Client: This site mixes greasy and aromatic side chains with charges of both signs, so a binder must cover nonpolar surface without stranding polar groups. The target is the peptidase S9 prolyl oligopeptidase catalytic domain-containing protein from a Porticoccaceae bacterium.

Target sequence: MQFWTNRGFAVIDLNYRGSSGFGRDYREKLYGKWGEYDIQDIQAAAEYFSQQQMIDKNRCIIRGSSAGGYTVLSALTKLTFFKTGACLYGIGDLQKLATDTHKFESKYLDTLIGDPLNQQEIYQQRSPINHIDDIDCPVIFLQGLKDKVVPPSQSQSMVDKLIQKDIAVEYVTFKDEGHGFKKPKNIEDALNRELSFYLNVLSLNQQ

Starting 75-residue minibinder: GIVSQLLPNIRSLAEAIRRGEPDDDDEVLDRIEVLFMLFAQFEDEFPPEERREARRYLRYFEREAERIERELAER

Co-folded model of the target and the binder:
Amino acid sequence: MQFWTNRGFAVIDLNYRGSSGFGRDYREKLYGKWGEYDIQDIQAAAEYFSQQQMIDKNRCIIRGSSAGGYTVLSALTKLTFFKTGACLYGIGDLQKLATDTHKFESKYLDTLIGDPLNQQEIYQQRSPINHIDDIDCPVIFLQGLKDKVVPPSQSQSMVDKLIQKDIAVEYVTFKDEGHGFKKPKNIEDALNRELSFYLNVLSLNQQ
Amino acid sequence: GIVSQLLPNIRSLAEAIRRGEPDDDDEVLDRIEVLFMLFAQFEDEFPPEERREARRYLRYFEREAERIERELAER
Repeated sequence: MQFWTNRGFAVIDLNYRGSSGFGRDYREKLYGKWGEYDIQDIQAAAEYFSQQQMIDKNRCIIRGSSAGGYTVLSALTKLTFFKTGACLYGIGDLQKLATDTHKFESKYLDTLIGDPLNQQEIYQQRSPINHIDDIDCPVIFLQGLKDKVVPPSQSQSMVDKLIQKDIAVEYVTFKDEGHGFKKPKNIEDALNRELSFYLNVLSLNQQ
Repeated sequence: GIVSQLLPNIRSLAEAIRRGEPDDDDEVLDRIEVLFMLFAQFEDEFPPEERREARRYLRYFEREAERIERELAER
């Protein structure tokens, strides 16, 4: 996070991974973020800090990785507060993710017959890829091509749909990275590409 | 359905962690996080017995995640 604060960004950290707490505090924060953070909490936090004049409401960005990337995309489909967002190896299609992470399910036609149609509807309702028309701001995606946790198809599908809608999108890939970027040169490249994208979208010179 | 897809993934990760697999601590933490996110999205779709089973595994994952985070912080 020093990369952003050293460059004049105010950071409100809603991504719990890597918290300073141990034991019970870590467990409660990790579970709470996945079960308690919702779109309304994100908007309320952003509005509160804007009202306190701690952030510039005209330059707000949302970013997140992995499960946090799902939260980013969901927020962008439901809110107009953020001017742009970054999705780092994130999730746009919950049903596809569930099936891609376990091969065993491909043979369970009987299970699908036993499930009500409304369960498939819930997958679609909760997956950002089915709400692309509600995203009206530029988005940057960053993805390792060897990612076995969140396959590259998740980001690729979102990117393709946004391009079809004529939304400005940048898609940054790393052929030698899995889930999370580990090579220092790739981490630096990723951060600089993300920064450049924000500066272009926000027009730092605000002409 | 989501239960028939998600619960086996939860069981499989728990068994893999007990065997010391994957040996990439960052990958283990990320897989735990993804499964927690999926479960949080679809928890109400689980029948009560399967929901209780999944929650038991998630508590195990919480403890393992805490242990791994401590080990990474010491490096």

Consultant: Every structure and binding outcome here is computed, not measured.

Client: The starting binder has no reliable pose, so its F42 and E62 have no assignable contacts. How would you characterise the impact of F42Q and E62Q on the bound state?

Consultant: It is predicted to be essentially unaltered. These mutations in helices 2 and 3 leave the pose unresolved, and the start stays.

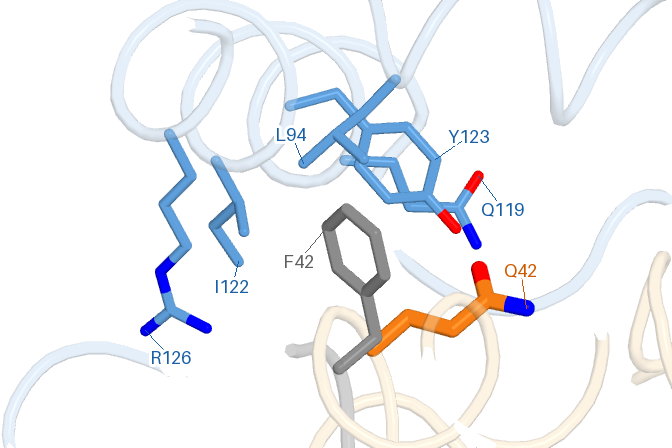
F42Q, old side chain gray and new orange, with target L94, I122 and R126 in blue. Only one of the repeated predictions is pictured each time, with dashes for its possible hydrogen bonds; only those that persist from model to model count as bonds in the text.

Client: Binder E33, in helix 2, is likewise unplaced. Does the E33D variant bind more tightly than the start?

Consultant: Yes, more tightly in the prediction, making it the best design so far. D33 forms a salt bridge with target R17. Since the charge is unchanged, the shorter side chain probably positions it better.

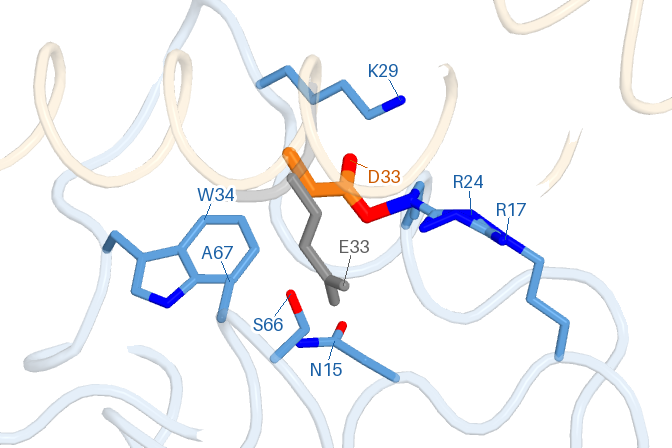
E33D with target R17, R24 and W34.

Client: In helix 2, R31 touches target V149, D33 pairs with R17, A40 meets W34, and Q41 hydrogen-bonds to W34, Y70 and R126. Would R31T, D33L, A40L and Q41E strengthen binding?

Consultant: No, predicted binding weakens greatly, and no clear pose remains. Losing the salt bridge may contribute, but no mutation is isolated.

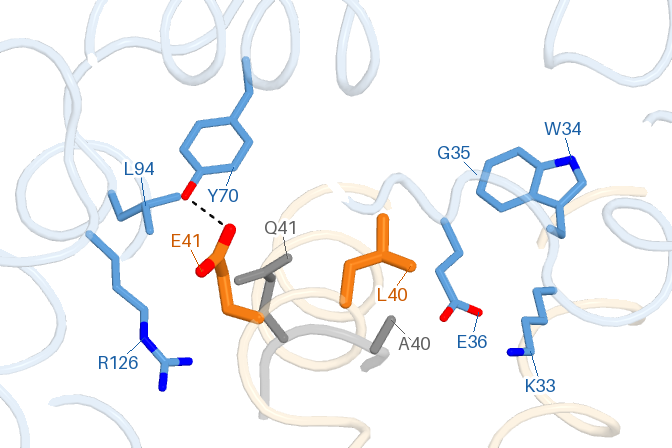
Q41E and A40L with target W34, Y70 and R126.

Client: Predict the consequence of R31E, D33P, M37T and E45L for target engagement. Besides the contacts of binder R31 and D33, M37 nestles among target W34, A67, Y70, I91 and L94, while E45 hydrogen-bonds to N118.

Consultant: Probably weaker engagement, with an uncertain pose. Proline may distort helix 2, and threonine would fill less of the nonpolar pocket.

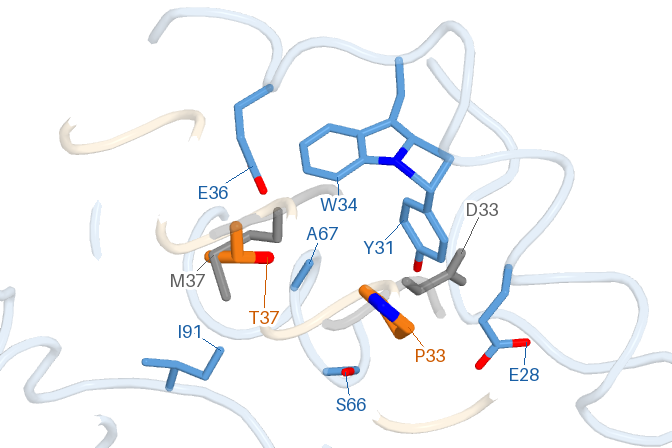
M37T and D33P with target W34, A67 and I91.

Client: N9, in helix 1, hydrogen-bonds to target H102. How does N9S affect the bound state?

Consultant: Its computed stability hardly changes, so N9 stays. Serine touches target E105 instead, and binder E45 loses target N118 and Q119. The bond to H102 appears dispensable.

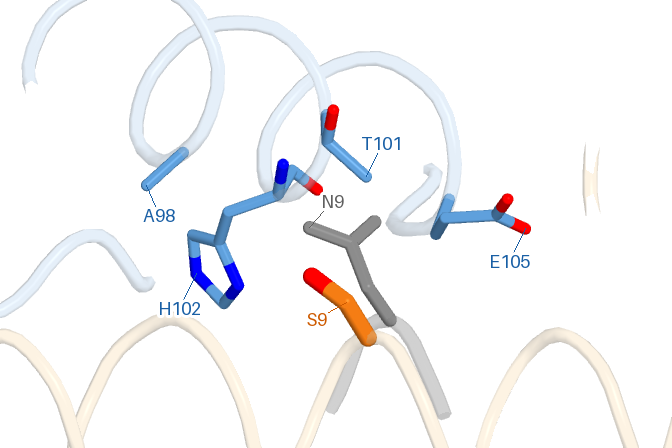
N9S with target H102 and E105.

Client: Q5, in the same helix, hydrogen-bonds to target T111. Does Q5V bind more tightly than the best design so far?

Consultant: No, less tightly by prediction, and the pose becomes unreliable. Valine cannot make that bond, suggesting that this position benefits from a polar group.

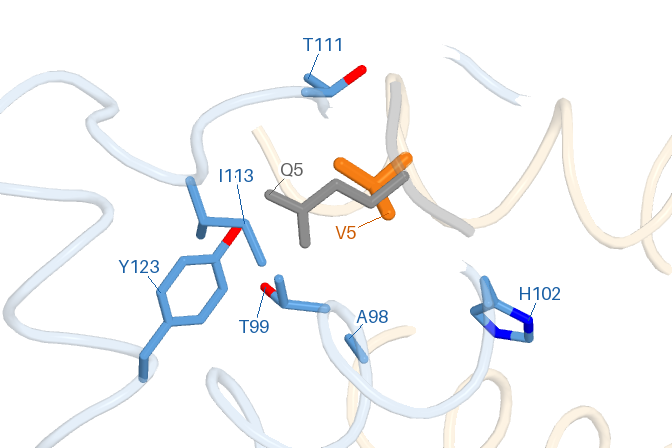
Q5V with target T99, T111 and Y123.

Client: Binder M37 occupies the pocket by target Y70, while E69, in helix 3, only grazes target R17. Would M37F and E69Y strengthen binding?

Consultant: Yes, it is expected to strengthen, and both carry forward. F37 contacts target A67, Y70, I91 and L94, while Y69 meets target Y26. A rigid ring may fill the pocket better, though either mutation could be responsible.

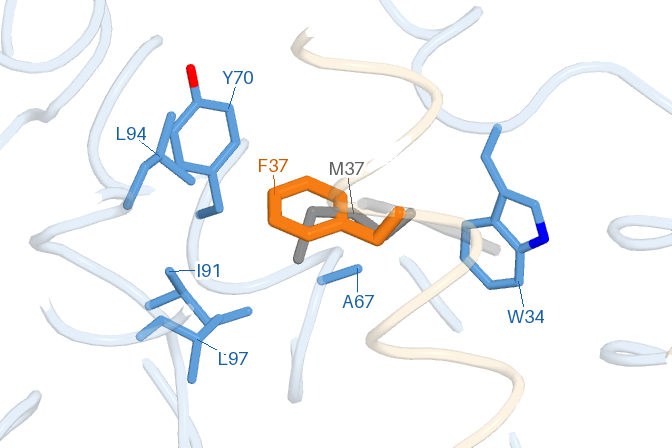
M37F with target A67, Y70, I91 and L94.

Client: What do G1S, D30G, E66D and Y69E mean for engagement? Binder G1 brushes target D115, D30 pairs with R17, E66 has no steady partner, and Y69 rests on Y26.

Consultant: Probably no change, and none is kept. The S1 backbone bonds to target D115, while D66 and E69 pair with target R24 and R27. These gains may offset the lost D30 salt bridge.

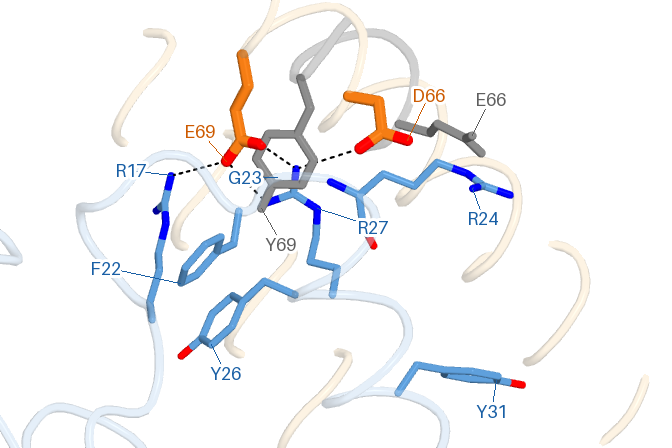
Y69E and E66D with target R24, Y26 and R27.

Client: Binder E15, in helix 1, has no lasting contact, and F37 fills the pocket by target Y70. What is the impact of E15L and F37H?

Consultant: The modelled bound state is strongly destabilised, with no dependable pose. Polar histidine plausibly suits that pocket poorly, although E15L may also matter.

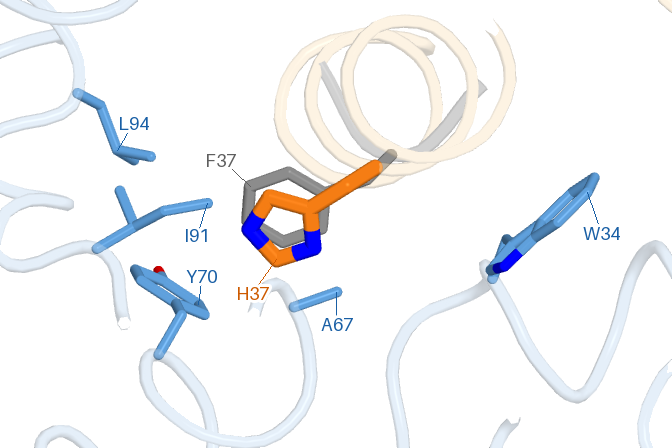
F37H with target Y70, I91 and L94.

Client: Binder I2 and F42 both touch target Y123, Q5 now touches H102, and Y69 meets Y26. Does a design with I2L, Q5R, F42L and Y69W bind more tightly?

Consultant: No, it is predicted to bind less tightly. R5 pairs with target D115 and W69 lies against target G18 and G21, but L42 lacks phenylalanine's contacts with target L94 and I122. That lost packing may outweigh the gains.

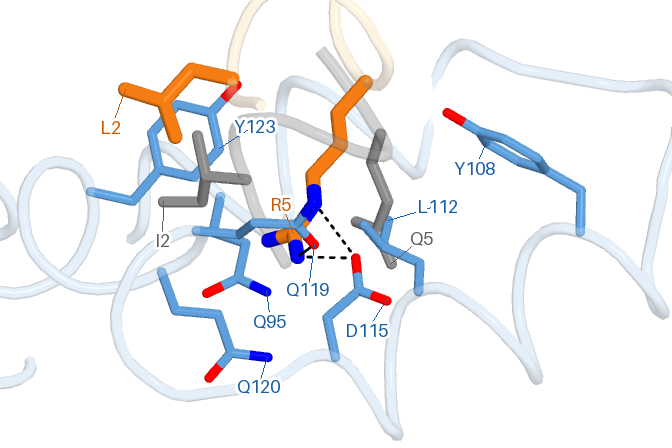
Q5R and I2L with target D115, Q119 and Y123.

Client: In helix 2, V34 lies against target L97 and V149, and F36 against L30. Would binding get stronger with V34A and F36I?

Consultant: No, computed binding falls sharply, and the pose is unresolved. Both side chains shrink, probably leaving nonpolar surface poorly covered.

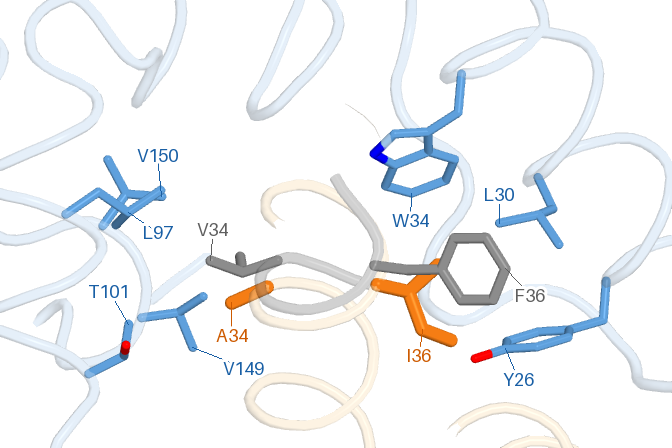
F36I and V34A with target L30, L97 and V149.

Client: Predict engagement with N9D, L38M, E66M and L72V. Binder N9 bonds to target A98 and H102, and L38 touches L97 and A98. Binder E66 and L72 lack steady partners.

Consultant: Probably weaker, and in a different pose. D9 pairs with target K107, M38 meets Y108 and L112, and V72 reaches K182. With the binder repositioned, these contacts do not identify a cause.

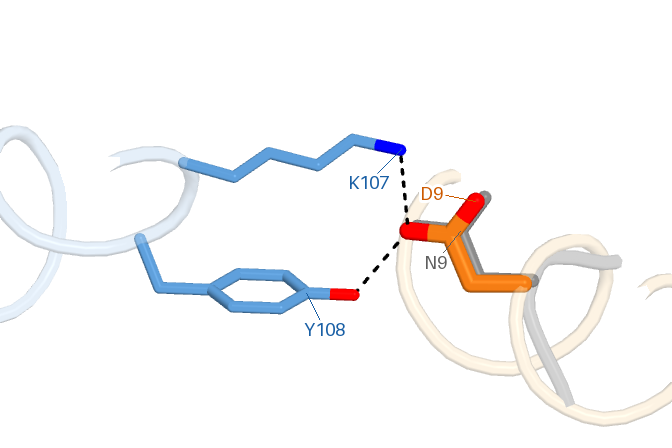
N9D with target K107 and Y108, the old binder laid onto the new pose.

Client: Binder L38 sits on target L97 and A98, and Y69 on Y26. How do L38Y and Y69F affect the bound state?

Consultant: It is destabilised in the prediction. The binder relocates, with Y38 on target Y108 and F69 on K182 and K183. Both replacements of L38 accompany a changed pose, so leucine's shape may matter, though neither is tested alone.

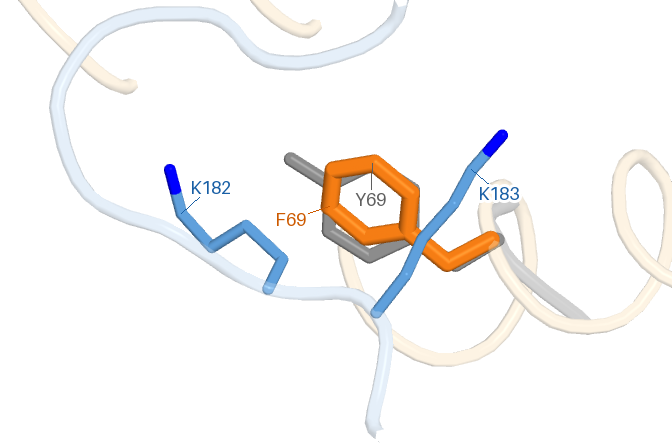
Y69F with target K182 and K183, the old binder laid onto the new pose.

Client: Binder Q5 touches target H102, D26 pairs with K182, V34 meets L97 and V149, and E62 has no steady contact. Do Q5D, D26E, V34I and E62D give tighter binding?

Consultant: Yes, far tighter by prediction, and this becomes the best design so far. D5 hydrogen-bonds to target Y123, E26 keeps K182, I34 adds V150, and D62 pairs with R27. The backbones of binder V3 and S4 also gain bonds to target D115. Fuller packing and new polar pairs probably help, but their shares are unknown.

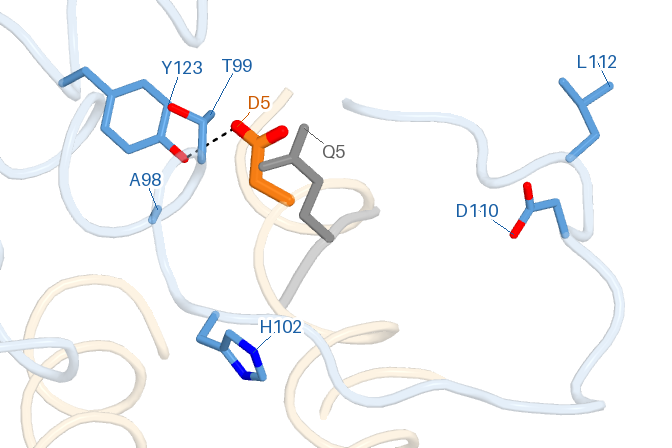
Q5D with target T99, H102 and Y123.

Client: Binder D23, in a loop, has no steady partner, while D30 pairs with target R17 and touches V149 and H179. Would D23E and D30A strengthen binding?

Consultant: No, predicted binding stays about the same, and neither is kept. A30 retains the packing without the salt bridge, perhaps tolerated because binder D33 already serves target R17.

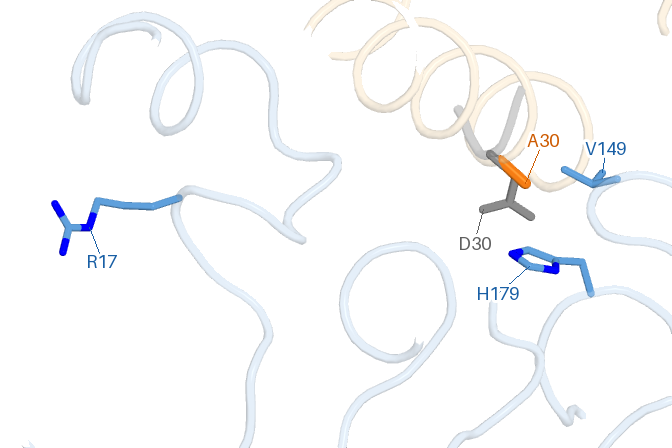
D30A with target R17, V149 and H179.

Client: Binder I2 lies against target Q119, I122 and Y123, and R31 now against H102 and F104. What follows for engagement from I2Y and R31A?

Consultant: Probably much weaker engagement. In a different pose, Y2 meets target Y108 and A31 has no lasting contact. Tyrosine may fit isoleucine's niche poorly, and alanine lacks arginine's reach.

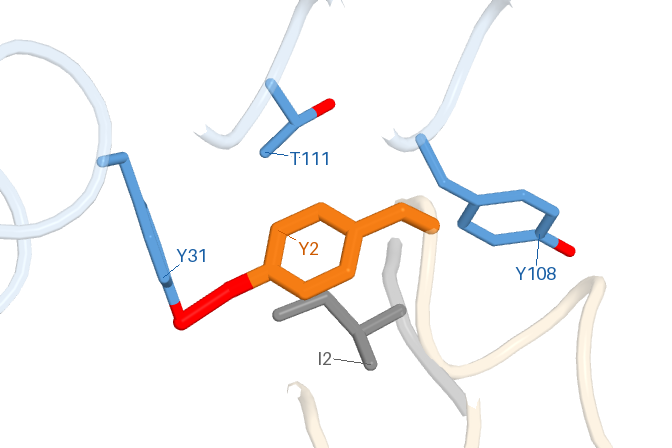
I2Y with target Y31, Y108 and T111, the old binder laid onto the new pose.

Client: Binder I2 has those same contacts, and R11, also in helix 1, rests on target Y108. How would you characterise I2M with R11Q?

Consultant: The modelled bound state is greatly destabilised. The pose shifts, M2 meets target Y108, Q11 has no steady partner, and binder V3 and S4 lose their backbone bonds to target D115. Isoleucine may help seat this helix, although every replacement of it comes with other mutations.

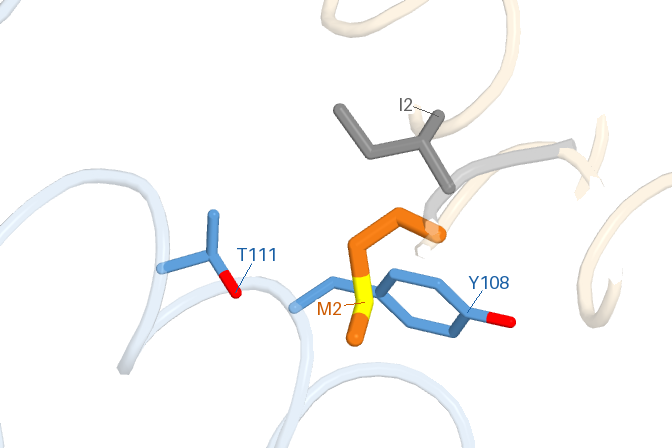
I2M with target Y108 and T111, the old binder laid onto the new pose.

Client: Which design is best overall?

Consultant: The one carrying Q5D, D26E, E33D, V34I, M37F, E62D and E69Y, predicted to bind far better than the start, with a well-defined interface.

Its sequence: GIVSDLLPNIRSLAEAIRRGEPDDDEEVLDRIDILFFLFAQFEDEFPPEERREARRYLRYFDREAERIYRELAER

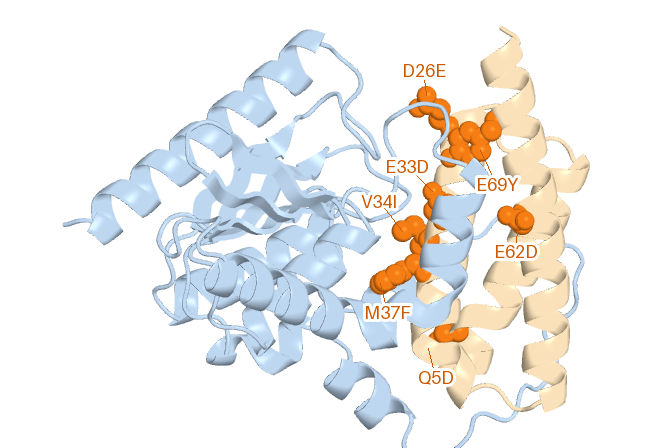
The final complex, target pale blue and binder pale orange, with side chains that differ from the start as orange spheres.

Client: What does this target want from a binder?

Consultant: The predictions favor a nonpolar face on helix 2: I34 against target L97, V149 and V150, an aromatic F37 in the Y70 pocket, L38 on L97 and A98, and F42 against L94, I122 and Y123. In helix 1, they favor I2 and a hydrogen-bonding D5 beside target Y123, with the nearby backbone held by target D115.

Around that core, they favor acidic side chains facing the target's positive charges. Binder D33 with target R17 has the clearest support, joined by E26 with K182, D44 and E45 with R126, D62 with R27, and E66 with R24. The binder's N9 amide and D30 charge look optional.

They disfavor valine at binder position 5 and, judging only from combined mutations, replacing I2, D33 or L38, shrinking the nonpolar side chains of helix 2, or making position 37 polar.